User: A threonine on one strand of my target, a carboxypeptidase family protein from Pedobacter, offers both its backbone and its side chain to a nanobody. How do the two proteins fit together?

Target: MKTLKTTIAGLTVISLTLFAFTQIKKGGIRGRITPVEGVQEIQVISGKDTLRLAAGNGNFQFNNLKAGTYKVWIKTNLPYKEYTLQEVPVIDSATTDIGQIKLLQN

Starting nanobody: EVQLVESGGGLVQAGGSLRLSCAASGFTFPDYGMGWYRQAPGKQRVVVASIGSNGIKIYSNSVKGRFTISRDNAKNTVYLQMNSLKPEDTAVYYCAKGKGGSVGPGVETMDYWGQGTQVTVSS

The two are predicted to dock like this:
């Protein structure tokens, strides 16, 4: 495991491959959801992989996401409708801000 | 013809603020993503922030919390508010038009570029 940071397949091209052994700075998604009491859970989904957070105070941030395209799914408490945002891009070393989401009621 | 004209660059002390503007013409501005990129001497041009036609924004983690991208579709203008500036922010800043409405990070997602505006942050 540690050797991933040093001796390296193809090894030893230090300056270029050294960064291949360090933590790749992954991306993130953030946003704000109102009202807070309407939020049950927030999921970000890429393929079959799912990450989950409870909203806390309505602000959320997922860190350490692999680059790719994600679906953001906000599971809600009644009487609020669930919300889904498709095709949310994530890139290395950056944060995608999906803005404020105001939950609607049925 | 697409034109992108940057303004608002200059010399500022560390901790200061600047606001960049990019006036766009020659295309249906609301339909396209826009971005700010920067290039320091001897470095590659890299994303600072981008904003899609749908309002989704991407910020480089190096500027998150300090810089804000916004757009005014009525004025065909994209802005970059830069607060808490550091010497490391010194670069030429370029406005770019996306090939489509989605935000994308790489230079390859952009098809037109402005001439750039210099931002210099002194310590």
């Amino acid at each position: 495991m540690k050797t991933l940071k040093t001796t390296i397949a193809g090894l030893t091209v230090i300056s270029l491959t050294l960064f291949a052994f360090t933590q790749i700075k992954k991306g993130g998604i953030r946003g704000r959801i109102t009202p807070v009491e309407g939020v049950q859970e927030i999921q970000v989904i890429s393929g079959k992989d799912t990450l989950r957070l409870a909203a806390g105070n309505g602000n959320f941030q997922f860190n350490n996401l692999k680059a790719g395209t994600y679906k953001v799914w906000i599971k809600t408490n009644l009487p609020y409708k669930e919300y889904t945002l498709q095709e949310v891009p994530v890139i290395d070393s950056a944060t995608t801000d999906i803005g404020q989401i105001k939950l609607l009621q049925n | 013809e697409v034109q992108l004209v940057e303004s608002g660059g200059g010399l500022v002390q560390a901790g200061g603020s600047l606001r960049l503007s990019c006036a766009a013409s020659g295309f249906t501005f609301p339909d396209y993503g826009m971005g700010w990129y920067r290039q320091a001497p001897g470095k590659q041009r890299v994303v600072v922030a981008s904003i899609g036609s749908n309002g989704i924004k991407i910020y480089s983690n190096s500027v998150k919390g300090r810089f804000t991208i916004s757009r005014d579709n009525a004025k065909n203008t994209v802005y970059l508010q830069m607060n808490s500036l550091k010497p490391e922010d010194t670069a030429v800043y370029y406005c770019a038009k996306g090939k489509g409405g989605s935000v994308g990070p790489g230079v390859e997602t952009m098809d037109y570029w402005g001439q750039g505006t210099q931002v210099t942050v002194s310590s």

Expert: All structures and outcomes here are computed predictions, so real binding may differ. With each chain numbered sequentially, that threonine is the target's Thr95. It forms a backbone hydrogen bond with the nanobody's CDR2 residue Tyr59, and further hydrogen bonds with framework residues Asn61 and Lys64. On either side, the backbones of binder Lys57 and Asn61 pair with target Asp97 and Ser93, respectively.

Nearby, binder Ile58 rests against target Ile91 and Thr96. From CDR3, Val103 meets target Pro89 and Pro105 meets target Ile91.

User: What does Ile58→Met do in CDR2?

Expert: Predicted affinity is lower. Methionine keeps target Ile91 and Thr96 and adds Pro89 and Ala94, while binder Ile56 settles against target Leu85. The wider contact brings no benefit, perhaps because a flexible, unbranched chain costs more to hold in place.

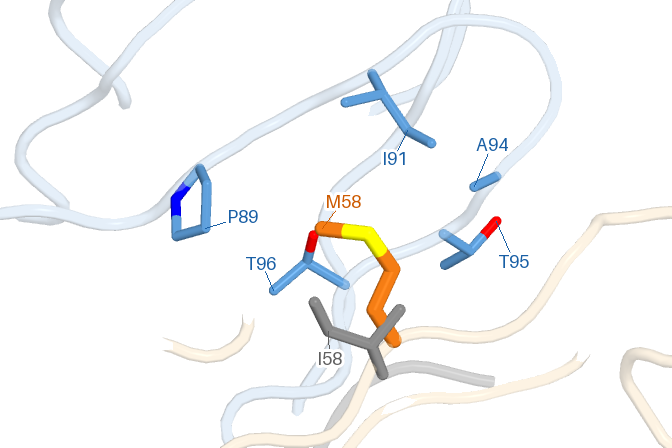
Ile58→Met, with the old side chain gray, the new one orange, and target Pro89, Ile91, Ala94 and Thr96 blue. The close-ups each come from a single predicted structure, whose polar contacts are dashed; the description keeps to bonds found in a majority of the models.

User: And Ile58→Thr?

Expert: Computed binding goes down sharply, and the nanobody has no reliable placement. Threonine is branched like isoleucine but smaller and polar, so it probably covers the nonpolar surface around target Ile91 poorly.

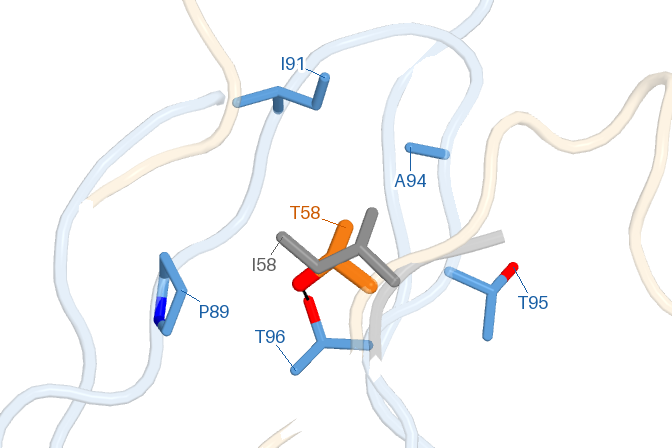
Ile58→Thr beside target Ile91, Ala94 and Thr96.

User: What about Lys57→Thr and Ile58→Leu, with Pro105→Leu in CDR3?

Expert: This is a far poorer predicted binder. The original residues bond to target Asp97 and lie against Ile91 and Thr96, but the variant's position is too uncertain to assign new contacts. This trial alone cannot divide the blame among the mutations.

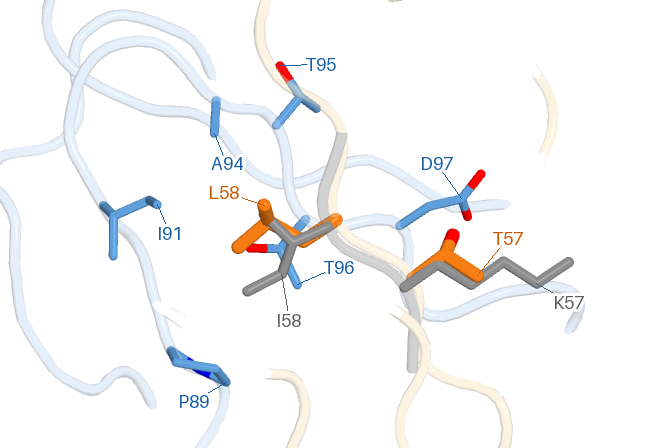
Ile58→Leu and Lys57→Thr near target Ile91, Thr96 and Asp97.

User: How do Lys57→Tyr, Tyr59→His and Val103→Ile fare together?

Expert: Predicted affinity is much lower, and no convincing complex forms in the model. The mutations alter both CDR2 residues that pair with target Asp97 and Thr95, along with the CDR3 contact on target Pro89. Any of them could be responsible.

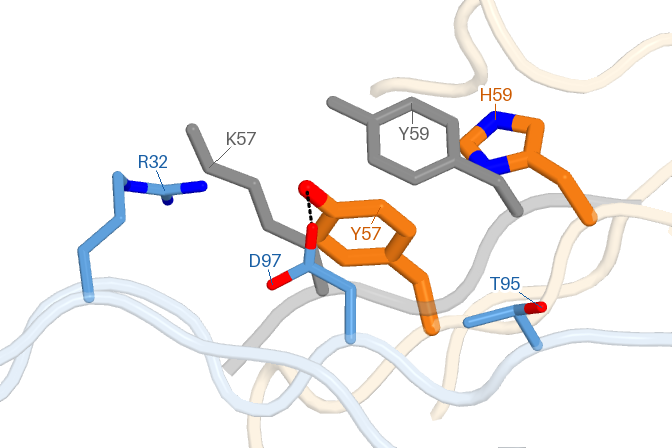
Lys57→Tyr and Tyr59→His with target Arg32, Thr95 and Asp97.

User: What happens with Ile56→Leu in CDR2?

Expert: Computed binding goes down. Isoleucine only grazes target Leu85, Thr96 and Asp97. Leucine sits more firmly on Thr96, but binder Ile58 loses its contact with target Ile91, which suggests that the new packing comes at the expense of a more useful contact.

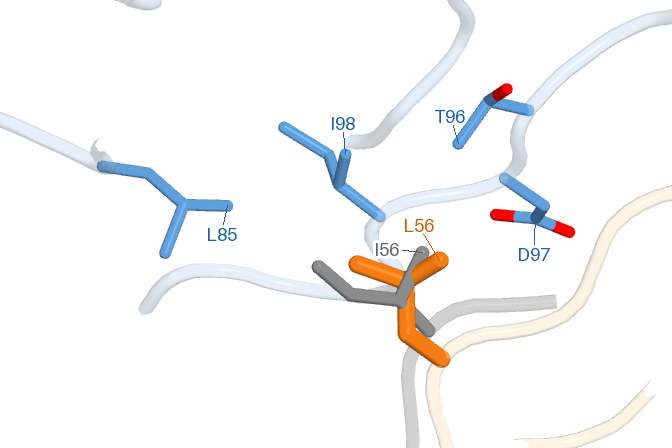
Ile56→Leu among target Leu85, Thr96, Asp97 and Ile98.

User: And Ile58→Leu by itself?

Expert: Predicted affinity is about the same, so the starting design remains the running best. Leucine keeps target Ile91 and trades Thr96 for Ala94, while binder Ile56 gains contact with target Leu85. A branched hydrocarbon of the same size seems an adequate substitute.

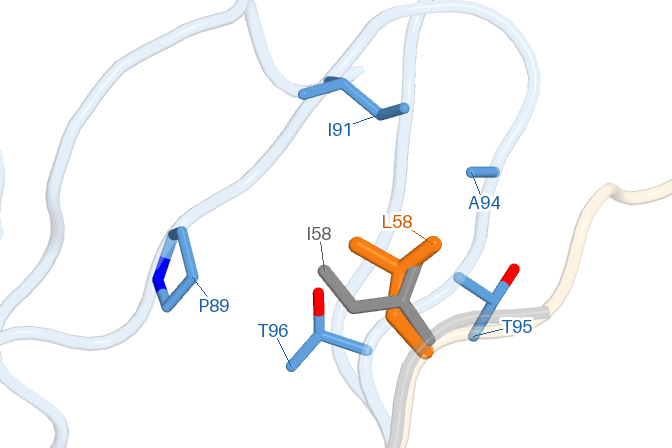
Ile58→Leu facing target Ile91, Ala94 and Thr96.

User: What does Ile56→Arg give?

Expert: It gives a much poorer predicted binder, with no dependable bound arrangement. Isoleucine's light contacts include target Leu85 as well as Asp97, and a long, charged side chain may be hard to accommodate there despite the nearby acid.

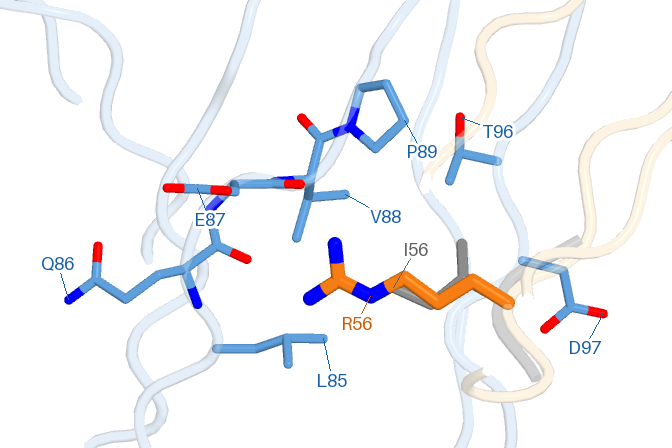
Ile56→Arg laid onto the earlier design's pose, near target Leu85, Glu87, Thr96 and Asp97.

User: How about Asp31→Ser in CDR1?

Expert: Predicted affinity is higher, and this variant becomes the running best. Neither side chain makes a steady contact with the target, so direct contacts don't explain the gain. Removing a negative charge or altering the loop's shape could act indirectly.

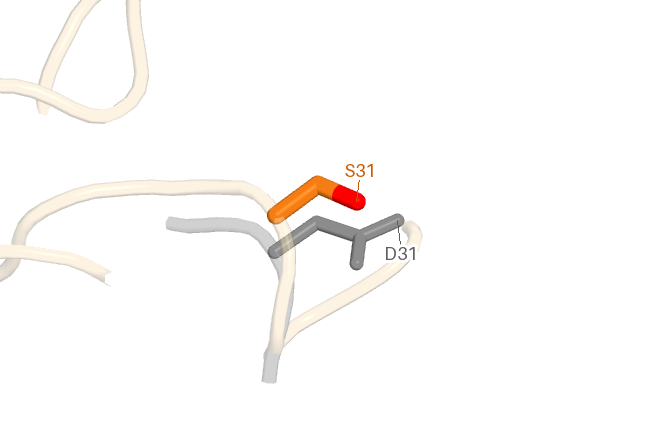
Asp31→Ser, with no target residue close enough to be drawn.

User: With Ser31 carried forward, what do Ile56→Leu, Lys57→Leu and Val103→Ala do?

Expert: Computed binding goes down. Binder residue 56 shifts from target Leu85 to Val88, Pro89 and Thr96, and binder Leu57 preserves the backbone bond to target Asp97. The short Ala103 in CDR3 no longer reaches target Pro89. That loss may matter, though Ile56→Leu is also unfavorable alone.

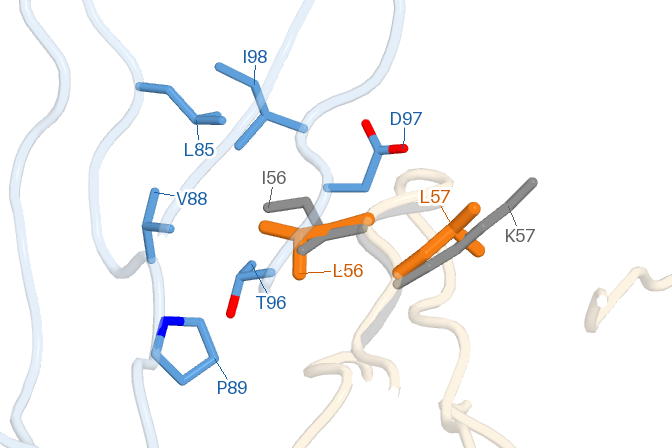
Ile56→Leu and Lys57→Leu near target Leu85, Val88, Pro89, Thr96 and Asp97.

User: What about Lys57→Thr alone?

Expert: Predicted affinity is far lower, and the model cannot place the nanobody with confidence. Lysine's bond to target Asp97 uses the backbone, which threonine also has, so that contact doesn't explain the drop. This mutation could, however, account for the result of the earlier combination containing it.

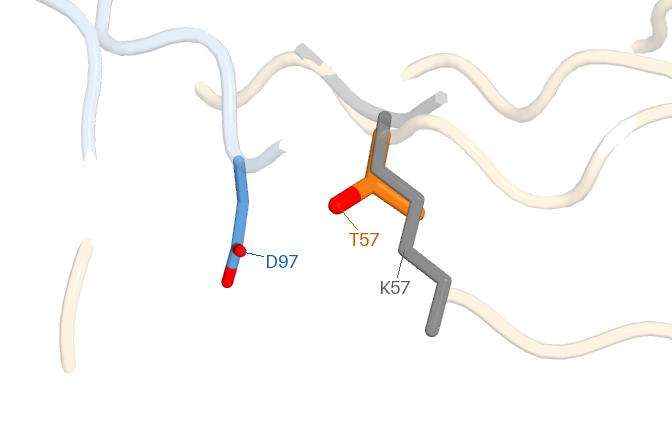
Lys57→Thr next to target Asp97.

User: How does Ile58→Thr behave with Ser31 present?

Expert: Computed binding again goes down steeply, with no trustworthy docking. In the running best, binder Ile58 touches target Pro89, Ile91 and Thr96, and a hydroxyl group presumably suits this largely nonpolar patch no better than before.

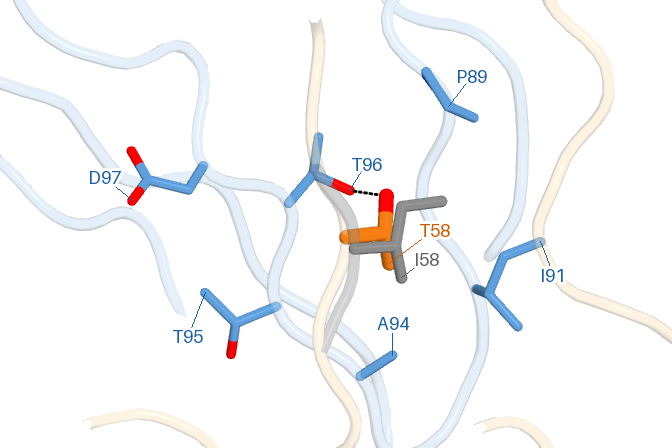
Ile58→Thr with target Pro89, Ile91 and Thr96.

User: And Ile58→Gly?

Expert: This too is a far poorer predicted binder without a settled position. Glycine leaves no side chain to cover target Pro89, Ile91 and Thr96. Its flexibility may also loosen the stretch of CDR2 that pairs with the target's strand.

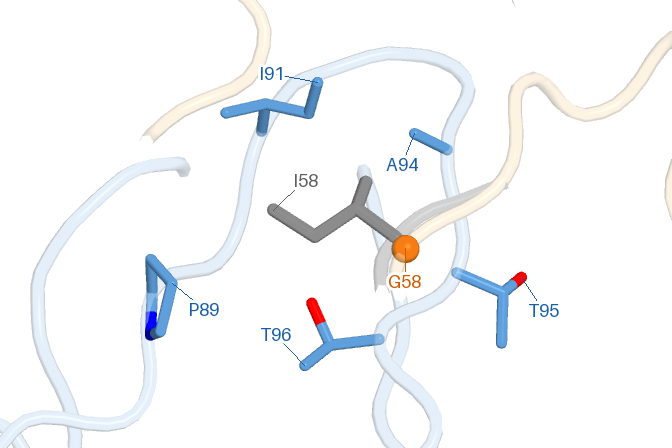
Ile58→Gly laid onto the earlier design's pose, beside target Pro89, Ile91 and Thr96.

User: What does Ile58→Met do in this background?

Expert: Predicted affinity is lower than for the running best. Methionine retains target Pro89 and Ile91 but exchanges Thr96 for Ala94. Since it falls short in both backgrounds, shape appears to matter here as well as hydrophobicity.

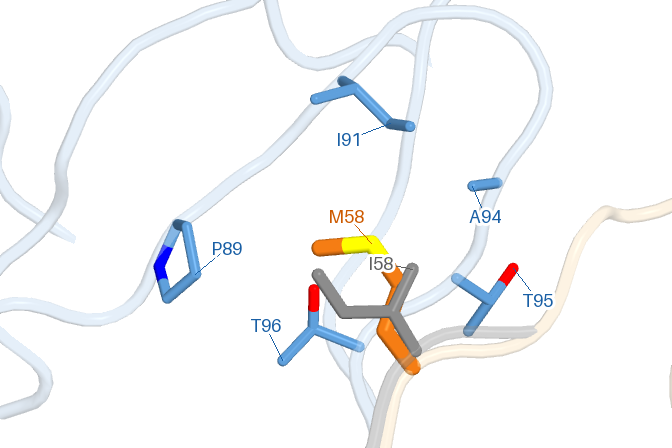
Ile58→Met against target Pro89, Ile91, Ala94 and Thr96.

User: What comes of Ser102→Arg in CDR3?

Expert: Computed binding goes up, and Arg102 joins Ser31 in the running best. Serine has no stable partner, whereas arginine lies against target Glu87 and forms a salt bridge with it. Its length and positive charge plausibly let CDR3 reach this acidic loop residue.

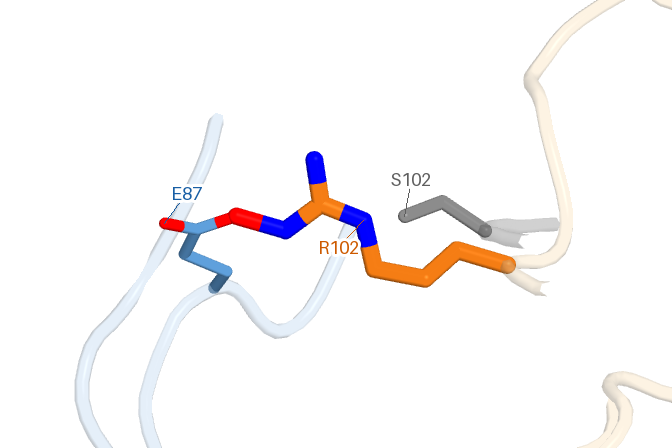
Ser102→Arg with target Glu87.

User: What about Gly55→Tyr in CDR2, with Pro105→Leu and Thr109→Asp in CDR3?

Expert: The result is a better predicted binder, and all three mutations are carried forward. Binder Leu105 keeps proline's contact with target Ile91 and extends to Pro89. Binder Tyr55, like the glycine, only brushes target Asp97, and position 109 has no steady contact before or after. Binder Arg102 loses its packing against target Glu87. Broader nonpolar coverage by leucine is a reasonable explanation, but no trial isolates it.

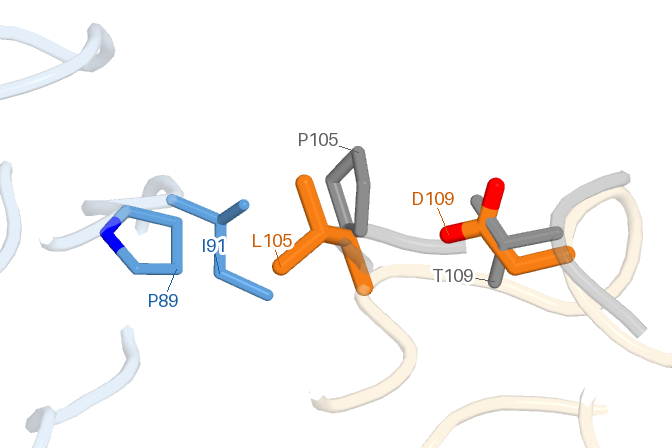
Pro105→Leu and Thr109→Asp, with target Pro89 and Ile91.

User: And Ile56→Tyr, Ile58→Leu and Val103→Gly?

Expert: Predicted affinity is much lower. Binder Tyr56 replaces glancing contacts with packing against target Leu85, Val88 and Ile98, while binder Leu58 keeps target Ile91 and swaps Thr96 for Ala94. Gly103 in CDR3 gives up target Pro89. Because Ile58→Leu alone is roughly neutral in the starting design, the other two mutations are likelier causes.

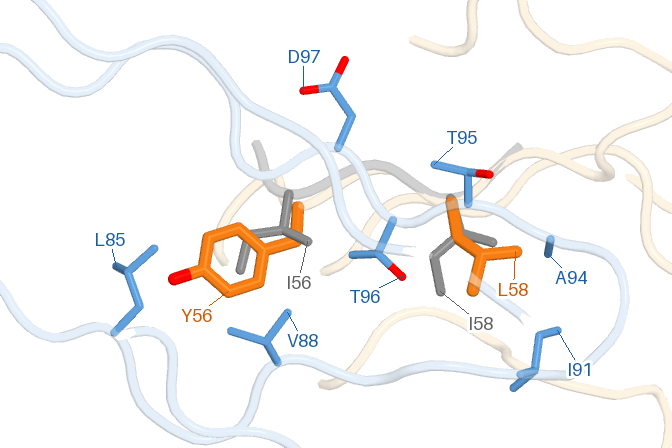
Ile58→Leu and Ile56→Tyr near target Leu85, Val88, Ile91 and Ala94.

User: Which design ranks highest overall?

Expert: The one carrying Asp31→Ser, Gly55→Tyr, Ser102→Arg, Pro105→Leu and Thr109→Asp. It is a far better predicted binder than the start, and its interface is modelled with confidence.

Its sequence: EVQLVESGGGLVQAGGSLRLSCAASGFTFPSYGMGWYRQAPGKQRVVVASIGSNYIKIYSNSVKGRFTISRDNAKNTVYLQMNSLKPEDTAVYYCAKGKGGRVGLGVEDMDYWGQGTQVTVSS

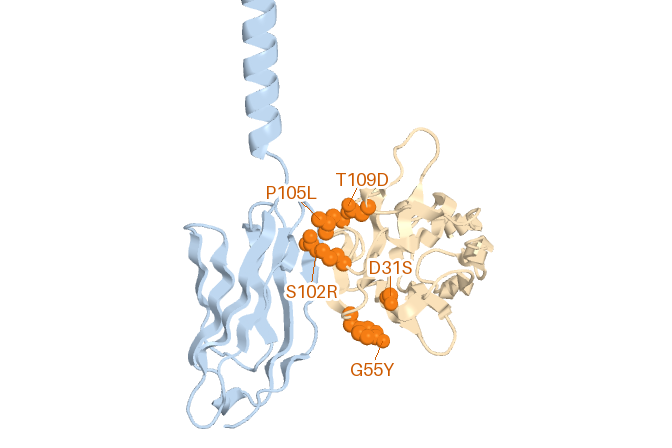
The whole final complex, with the target pale blue, the binder pale orange and side chains that differ from the start as orange spheres.

User: So what does this target want from a binder?

Expert: The predictions favor backbone pairing from binder Lys57, Tyr59 and Asn61 to target Asp97, Thr95 and Ser93, with binder Asn61 and Lys64 also hydrogen bonding to Thr95. Over target Pro89 and Ile91 they favor branched nonpolar side chains: isoleucine or leucine at binder position 58 and, on evidence from combined mutations only, valine at 103 and leucine at 105.

Elsewhere on the binder, they prefer isoleucine at 56, serine at 31 and arginine at 102, although the salt bridge to target Glu87 is not among the final model's main contacts. They disfavor threonine at 57, glycine, threonine or methionine at 58, leucine or arginine at 56 and, less certainly, tyrosine at 56 or a smaller residue at 103.